Mutating a minibinder against SecB

The target is the preprotein translocase subunit SecB from Bacteroides.

Target sequence: MAKTVPVNIKISLLNLTETLYRFNYDYDYSTIKPDDLKVDFIHSFKSDQEKGEFGVEVKARYKSAHDNCVLAELGVYTNFRIDPFSAFIKMETEKGFETNLPDALEHLCEINVGALRGIFFTKLKGTPLEKYLIPLIPMNAIISPANIKKEE

Starting binder sequence: MKELILTQKITLYFKKGKLIGAKLEAILYVKNKKGTYEPKGIKSKEVKTKDYKEVEKAMKEVYSVFFR

Computed backbone of the complex, before any changes:
Amino acid sequence: MAKTVPVNIKISLLNLTETLYRFNYDYDYSTIKPDDLKVDFIHSFKSDQEKGEFGVEVKARYKSAHDNCVLAELGVYTNFRIDPFSAFIKMETEKGFETNLPDALEHLCEINVGALRGIFFTKLKGTPLEKYLIPLIPMNAIISPANIKKEE
Amino acid sequence: MKELILTQKITLYFKKGKLIGAKLEAILYVKNKKGTYEPKGIKSKEVKTKDYKEVEKAMKEVYSVFFR
């Protein structure tokens, strides 16, 4: 029971939002070589200490390497309440975020990325990218920033 | 302080279905008096590698600057 770890915080999902979806229907997909892609993953973190809220957004973009044209893009935002918040995250205006609970951060990121994958899969059904993107979408091990937060 | 935004971006480059490199970028944004976000710090790194462990090392270097 990962969320009942001895660190004694409560995590609640407040909302899940699709922030952005674009698919380029005007692109000539017959010109795409499946091996020549750029894939962007952008994680954004937001906090509201007074409300005890922490938000994670991930955006994924698939681009043609030849012309940098965006082929498909999806963003998903998940907002969480964390109680007590100070046990999870400290914020310093010029230094950013600090966490004593990197496993909890990893868990929140995994929830968000799981939502992104599910929504993206559904969005791309019936498009030229349906069969193409599934084999090329990186798995958790290479796109989750939380994988790098664990102590060795 | 009440609100910060941190973005952490990784771009993966593939050729013939194999990893050939990555570019990493982290940008810290702070809300100013007018209520808009301004960048306060940036760190970036690009690596040419086919080894995912090297990408993970670069991620640790870049992503930890503003999220410790």
């Amino acid at each position: 029971m990962a969320k009942t770890v001895p660190v004694n915080i409560k995590i609640s999902l407040l909302n899940l939002t699709e922030t952005l979806y674009r698919f380029n229907y005007d692109y000539d997909y017959s010109t795409i070589k499946p091996d020549d892609l750029k894939v962007d993953f952008i994680h954004s973190f937001k906090s509201d200490q007074e409300k005890g809220e922490f938000g994670v957004e991930v955006k994924a973009r698939y681009k043609s390497a030849h012309d940098n044209c965006v082929l498909a893009e999806l963003g998903v935002y998940t907002n969480f309440r964390i109680d007590p918040f100070s046990a999870f995250i400290k914020m310093e205006t010029e230094k950013g975020f600090e966490t004593n609970l990197p496993d909890a951060l990893e868990h929140l990121c995994e929830i968000n990325v799981g939502a992104l994958r599910g929504i993206f899969f559904t969005k791309l059904k019936g498009t030229p990218l349906e069969k193409y993107l599934i084999p090329l979408i990186p798995m958790n091990a290479i796109i989750s920033p939380a994988n790098i937060k664990k102590e060795e | 302080m009440k609100e910060l935004i941190l973005t952490q971006k990784i771009t993966l480059y593939f050729k013939k279905g194999k990893l050939i490199g990555a570019k990493l970028e982290a940008i810290l944004y702070v809300k100013n008096k007018k209520g808009t976000y301004e960048p306060k710090g940036i760190k970036s790194k690009e690596v040419k590698t086919k080894d995912y462990k090297e990408v993970e090392k670069a991620m640790k270097e870049v992503y930890s600057v503003f999220f410790r």

All the structures and binding effects we discuss are model predictions, and experiments might show something different.

Step 1. We begin with I10V, in the binder's first strand, where isoleucine lies against target F41 and shares a backbone hydrogen bond with it. What this mutation does to predicted binding, relative to the starting design, is improve it greatly, and the variant becomes the current lead. Valine keeps those interactions, while binder G17 loses its hydrogen bond to target D35. A smaller side chain that still favors a strand may sit more comfortably here, but the contacts don't explain so large a gain.

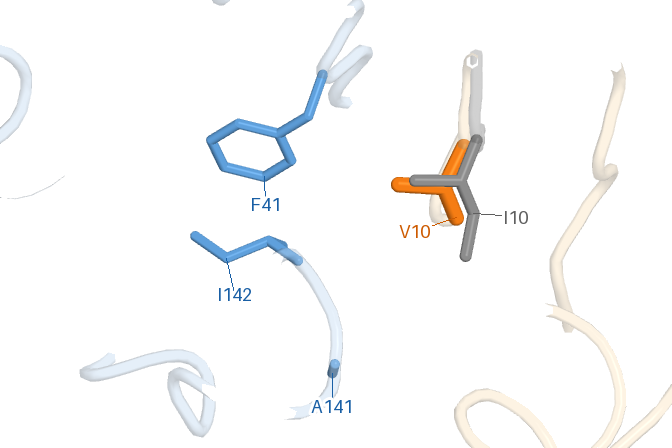
I10V beside target F41, A141 and I142, with the old side chain in gray, the new one in orange and target residues in blue. Throughout, dashed lines are the polar contacts of just the one model drawn; the text goes by what most predictions agree on, which may be fewer bonds.

Step 2. Further along that strand, K15Y replaces a lysine whose backbone pairs with target D35. Predicted binding after the mutation is sharply reduced, so we keep the lysine. Tyrosine finds no lasting partner, and binder Y63 loses touch with target P145. A flexible, positive side chain plausibly suits this acidic stretch of the target better than an aromatic ring.

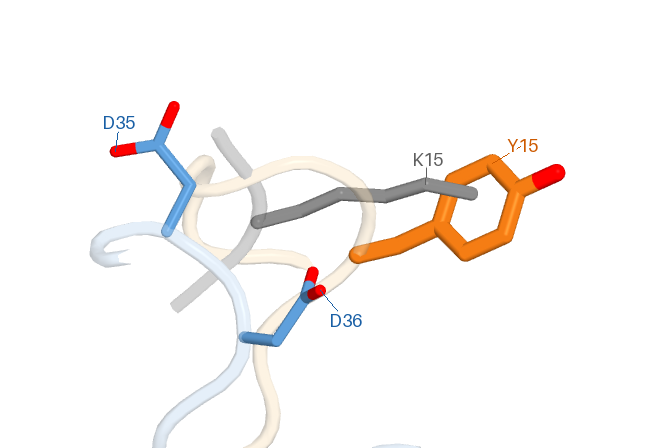
K15Y, shown with target D35 and D36.

Step 3. Q8L changes a first-strand glutamine that pairs with the backbone of target H43 and rests against target F45 and P145. With leucine in place, the modelled binder engages the target far less well than the current lead. The backbone pairing survives, but the side-chain contacts go, and binder V10 no longer rests on target F41. Branched, nonpolar leucine may fit poorly where slender, polar glutamine sits.

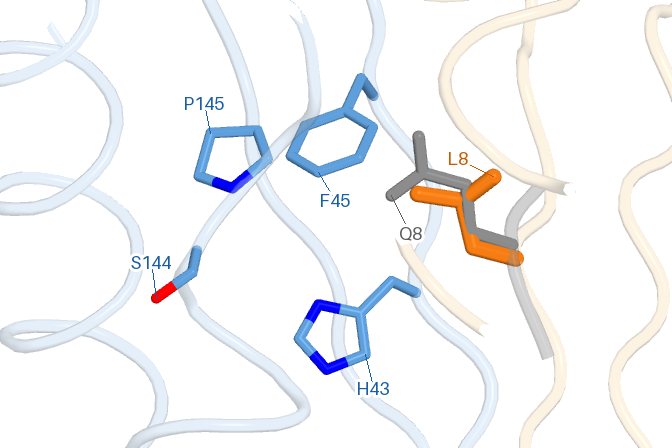
Q8L among target H43, F45, S144 and P145.

Step 4. Near the start of the strand, L4W replaces a leucine nestled among target M91, T93, G96 and F97. The predicted effect, relative to the current lead, is a large loss of binding. The variant cannot be placed on the target reliably, so we have no new contacts to read. Tryptophan may simply be too bulky for the space.

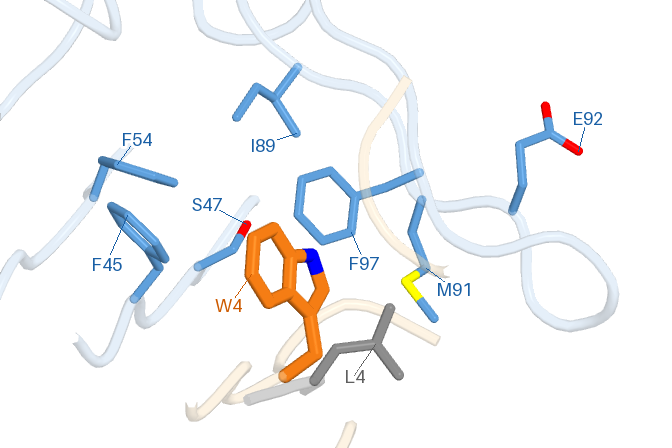
L4W with nearby target residues, including F45, F54, M91 and F97.

Step 5. K16D reverses a charge in a binder loop, where lysine touches target D35 and hydrogen-bonds to it through the backbone. Binding after this mutation is predicted to improve, and the current lead now carries I10V and K16D. Aspartate leaves target D35 and only grazes target A65 and H66, while binder M59 loses contact with target A141. In this arrangement, binder G17 pairs with the backbone of target A65. Repulsion from target D35 may steer the loop toward a better resting place, which would make the benefit indirect.

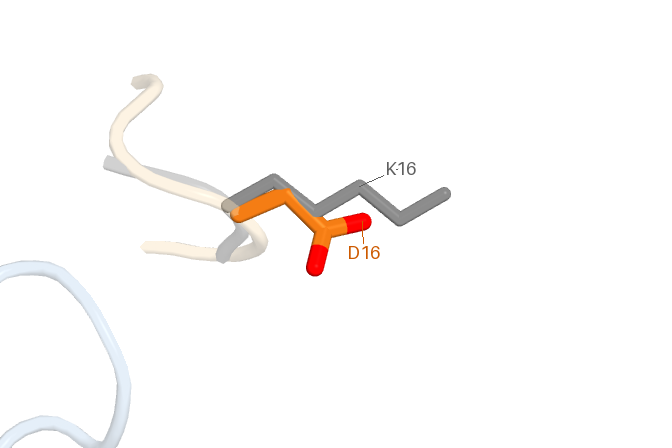
K16D, with the old binder laid onto the new pose and no target residue near enough to draw.

Step 6. Now Q8L is made in the new lead, where glutamine touches target H43 and hydrogen-bonds to it through both backbone and side chain. With leucine in place, predicted engagement is far poorer than for the current lead. Position 8 keeps only its backbone pairing. The binder moves, bringing its L6 against target F45 but separating its K2 from target Q49. Leucine cannot replace the amide's hydrogen bond, which probably contributes.

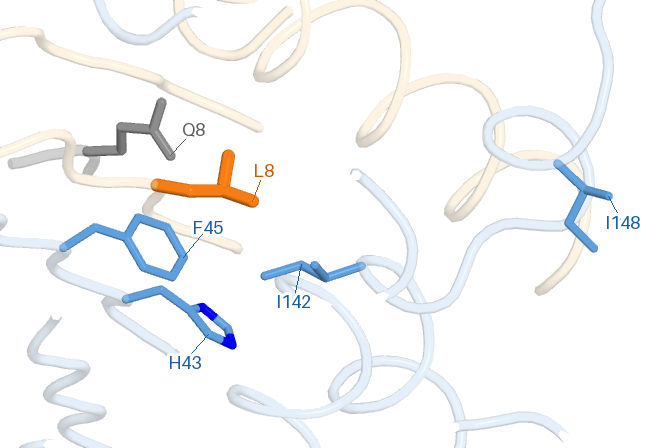
Q8L beside target H43, F45, I142 and I148.

Step 7. E3P replaces a first-strand glutamate that lies against target D48, although both are negative. What this does to computed binding is reduce it greatly. Proline makes no consistent contact, and as the binder resettles, its K2 loses backbone pairing with target Q49 and its L4 leaves target M91 and G96. Proline's rigid ring and missing backbone NH probably disturb the strand, outweighing any relief from repulsion.

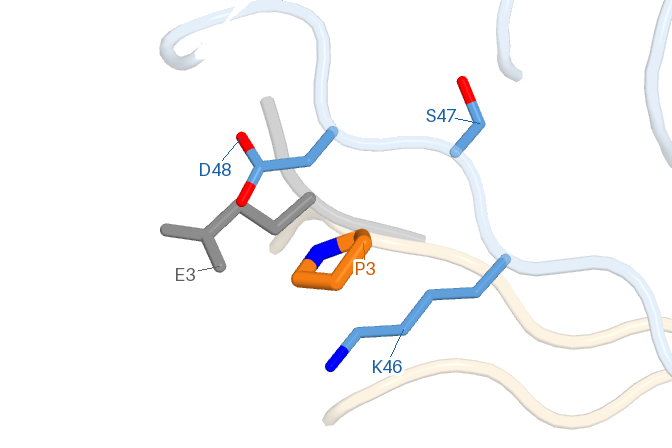
E3P alongside target K46, S47 and D48.

Step 8. In the binder's helix, Y52W enlarges a tyrosine that only brushes target K38. Expected binding afterward is far below that of the current lead. Tryptophan settles against target P138 and I142, but binder K2 and L4 lose their backbone bonds to target Q49 and S47. The new hydrophobic contact seems to come at the expense of strand pairing elsewhere.

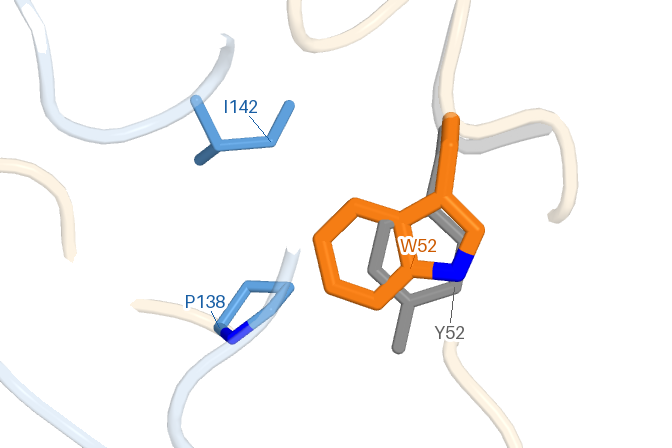
Y52W near target P138 and I142, with the old binder laid onto the new pose.

Step 9. Also in the helix, K60R changes a lysine that forms a salt bridge with target E151. With arginine in place, the target is predicted to be engaged about as well as before, and the current lead stays unchanged. Arginine preserves the bridge and leans against target I148 and E151. Either positive side chain appears to serve, with little gained from the extra contact.

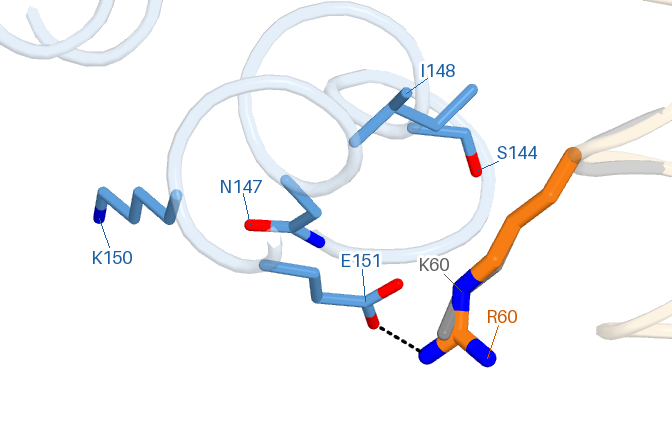
K60R with target residues including N147, I148 and E151.

Step 10. Y63F removes the hydroxyl from a helix tyrosine that rests against target H43. Its effect on modelled binding, relative to the current lead, is a steep drop. Phenylalanine holds no stable contact, and the binder repositions, losing the hydrogen bonds from its L4 to target S47 and its T7 to target S44. The hydroxyl may help seat the ring, though it shows no hydrogen bond to the target.

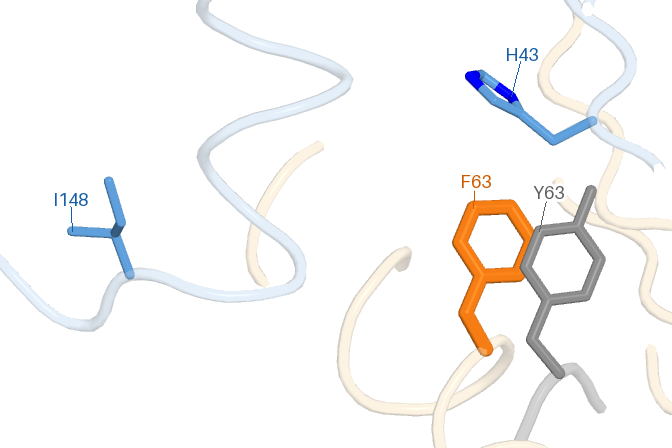
Y63F, shown with target H43 and I148.

Step 11. L4V shortens the first-strand leucine, which now pairs with the backbone of target S47 and touches target M91, G96 and F97. Binding after this mutation is predicted to be much weaker. Valine still reaches target F97, but trades the other partners for contact and a backbone hydrogen bond with target E92. Taken with L4W, this suggests a site sized for leucine.

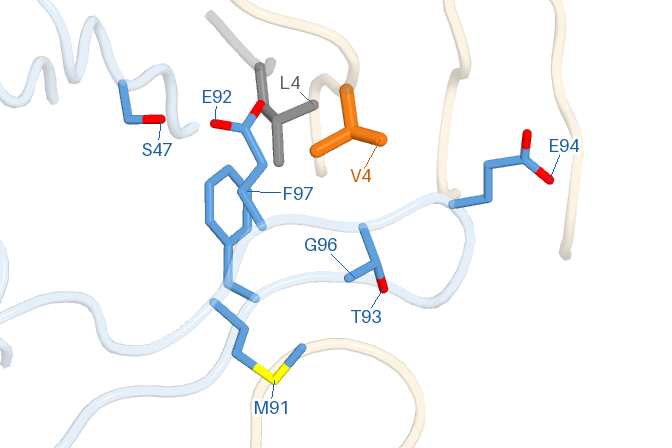
L4V among target residues including S47, M91, E92 and F97.

Step 12. K9L replaces a first-strand lysine that lies on target I42, close to the positive charge of target R61. With leucine there, computed engagement is far worse than for the current lead. Leucine touches target D40 and I42, but the binder slips, and its K2 and L4 lose their backbone pairing. Lysine's flexibility, or its attraction to nearby target D40, may matter more than the apparent repulsion.

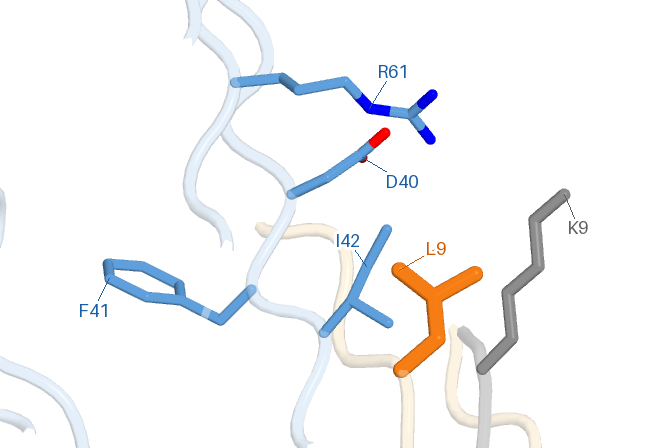
K9L beside target D40, F41, I42 and R61.

Step 13. On the same strand, T7N changes a threonine that hydrogen-bonds to target S44. What the mutation does to predicted binding is cut it substantially. Asparagine keeps that bond, yet binder T11 lets go of target R61, and binder L12 of target D40. Threonine's stronger preference for strands may be the reason, since the local contact doesn't explain the loss.

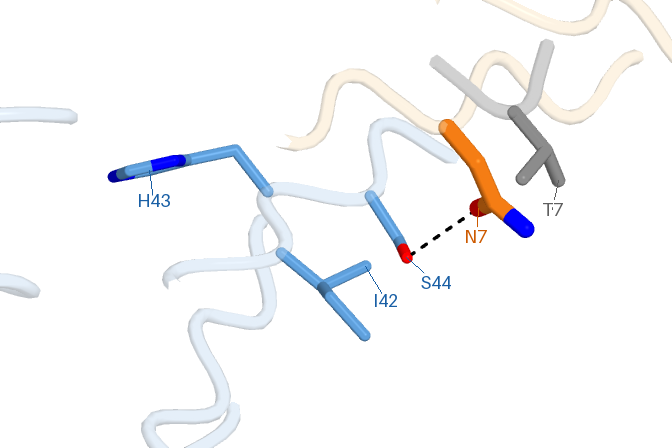
T7N alongside target I42, H43 and S44.

Step 14. F14G removes a first-strand phenylalanine that touches target K38 and A65, with its backbone hydrogen-bonded to target N68. Modelled binding afterward is greatly reduced. Glycine makes only glancing contact with target D35, and even the distant binder residues L4 and T7 lose hydrogen bonds. Losing the ring while loosening the backbone probably unsettles the strand.

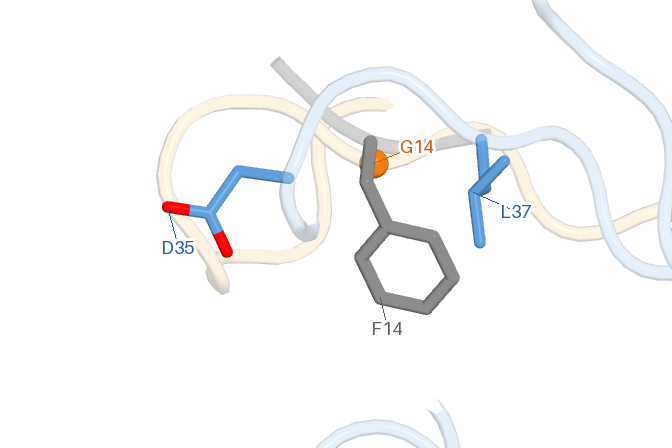
F14G near target D35 and L37, with the old binder laid onto the new pose.

Step 15. Q8I returns us to the glutamine whose side chain and backbone both bond to target H43. With isoleucine in place, the target is expected to be held far less well than by the current lead. Isoleucine bonds to target H43 through its backbone alone and touches target F45, while the binder moves and its K2 parts from target Q49. As with leucine, a nonpolar side chain seems a poor substitute for the amide.

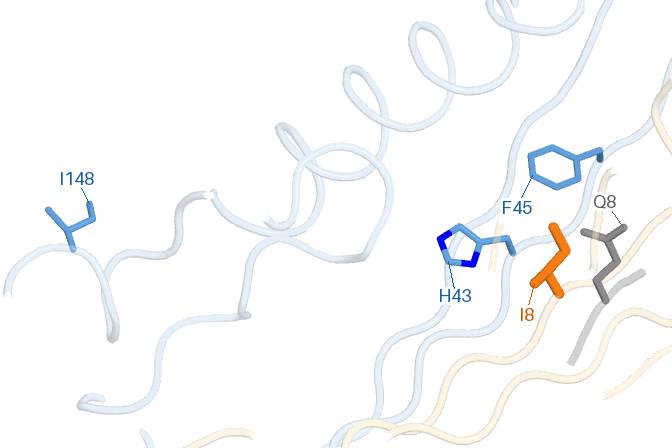
Q8I with target H43, F45 and I148.

Step 16. R68I changes the binder's C-terminal arginine, which lies against target E98 while its backbone bonds to target F97, T99 and K149. The effect on predicted binding is a large reduction. No dependable bound arrangement emerges, so any explanation is uncertain. A long, positive side chain may suit acidic target E98 and help hold the binder's tail in place.

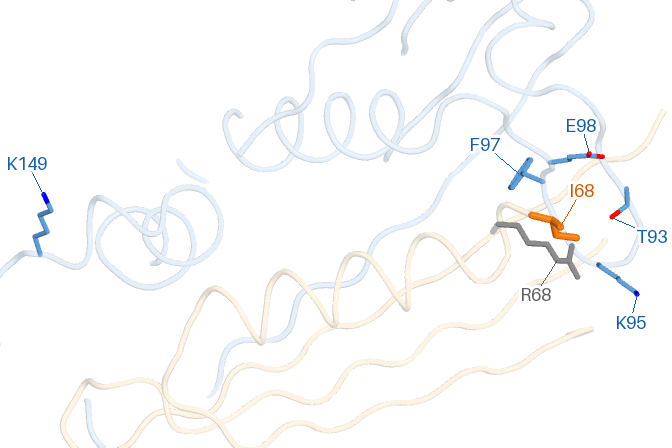
R68I among target residues including F97, E98 and K149.

Step 17. K9F puts an aromatic ring in place of the first-strand lysine beside target I42 and R61. Computed binding after the mutation is far weaker than for the current lead. The binder's placement is too uncertain for us to assign contacts. Together with K9L, this suggests that a hydrophobic side chain is a poor match for this partly charged surface.

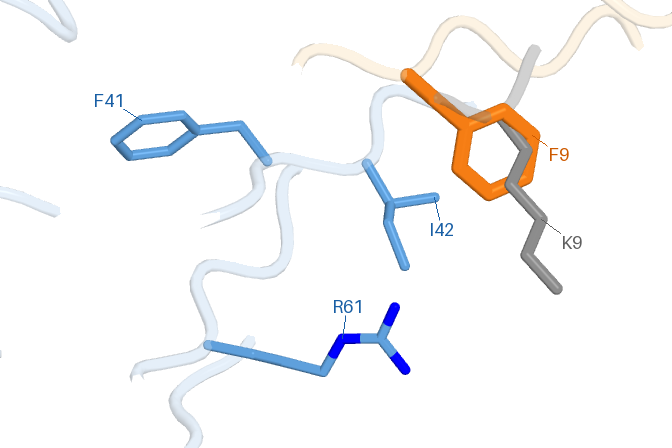
K9F beside target F41, I42 and R61.

Step 18. In the binder's third strand, Y37Q replaces a tyrosine that just skims target K46. With glutamine in place, modelled engagement falls far short of the current lead's. Glutamine has no persistent partner, and the binder resettles, its L4 reaching target E92 and T93 as its K2 and E3 leave target Q49 and D48. Tyrosine might support the binder's own fold, but its faint target contact doesn't explain the result.

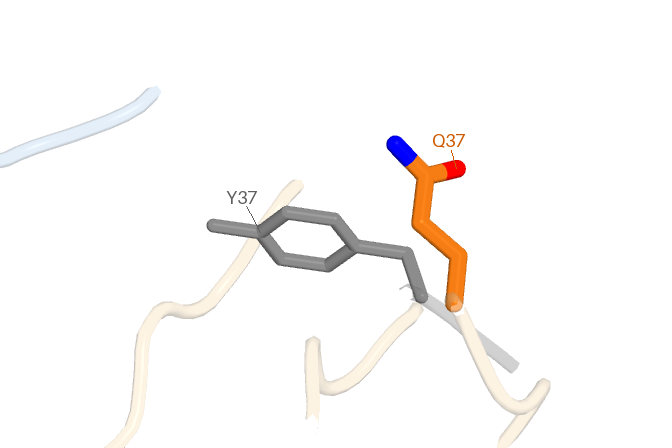
Y37Q, with the old binder laid onto the new pose and no target residue close enough to show.

Step 19. Q8H puts a polar ring in place of the first-strand glutamine that bonds to target H43. What this does to expected binding, relative to the current lead, is lower it greatly. Histidine keeps the backbone pairing and touches target F45, but the side-chain hydrogen bond disappears, as does the backbone pairing of binder K2 and L4. Polarity alone appears insufficient without glutamine's reach and shape.

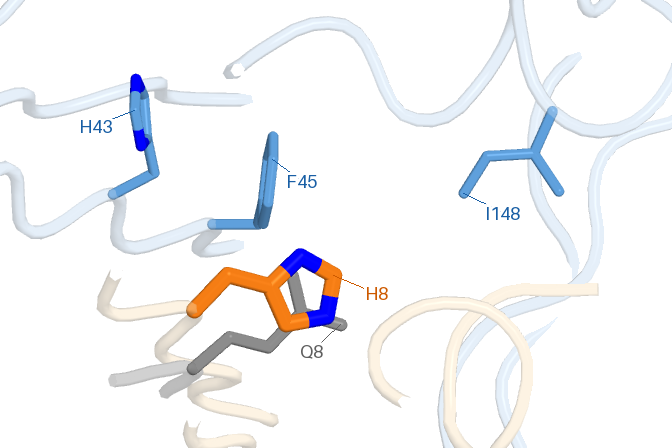
Q8H, shown with target H43, F45 and I148.

The best design overall is the lead from step 5, carrying I10V and K16D. It is predicted to bind far better than the starting design, and its interface is modelled with confidence.

Final binder sequence: MKELILTQKVTLYFKDGKLIGAKLEAILYVKNKKGTYEPKGIKSKEVKTKDYKEVEKAMKEVYSVFFR

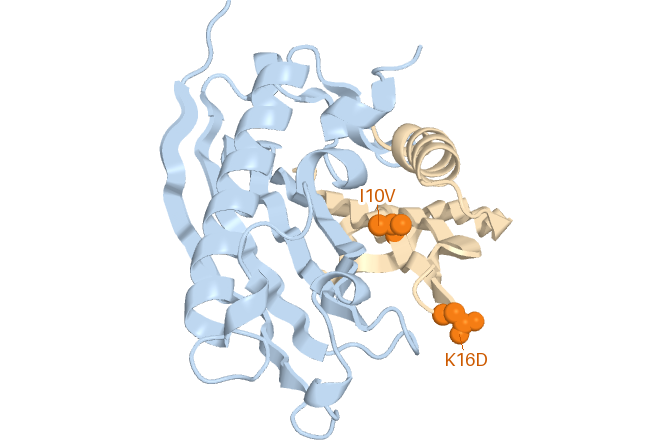
The whole final complex, with the target in pale blue, the binder in pale orange and the side chains changed by I10V and K16D as orange spheres.

So what does this target want? The predictions favor a binder strand running alongside its own, with binder K2, L4, L6, Q8 and V10 pairing through the backbone with target Q49, S47, F45, H43 and F41. They also favor hydrophobic side chains around target F97, supplied by binder L4, L6 and F67. Binder F67 reaches target F45, F54, I89 and L105 as well, while its neighbors F66 and R68 fasten the tail by backbone bonds. We infer the roles of unmutated positions such as 6 and 67 from structure alone.

Along the binder's strand, the predicted preferences are a mid-sized leucine at 4, threonine at 7, glutamine's amide at 8, lysine over hydrophobic residues at 9, compact valine at 10, a phenylalanine ring at 14 and lysine at 15. Beyond it, they are aspartate at 16, either lysine or arginine at 60, arginine at 68, and tyrosine at 37, 52 and 63.

The predictions argue against proline early in the strand, extra bulk at 4 or 52, and swapping polar interface residues for greasy ones. Above all, they favor preserving the strand pairing, since a new contact or the removal of a like charge brings no predicted benefit here when those backbone bonds are lost along the way.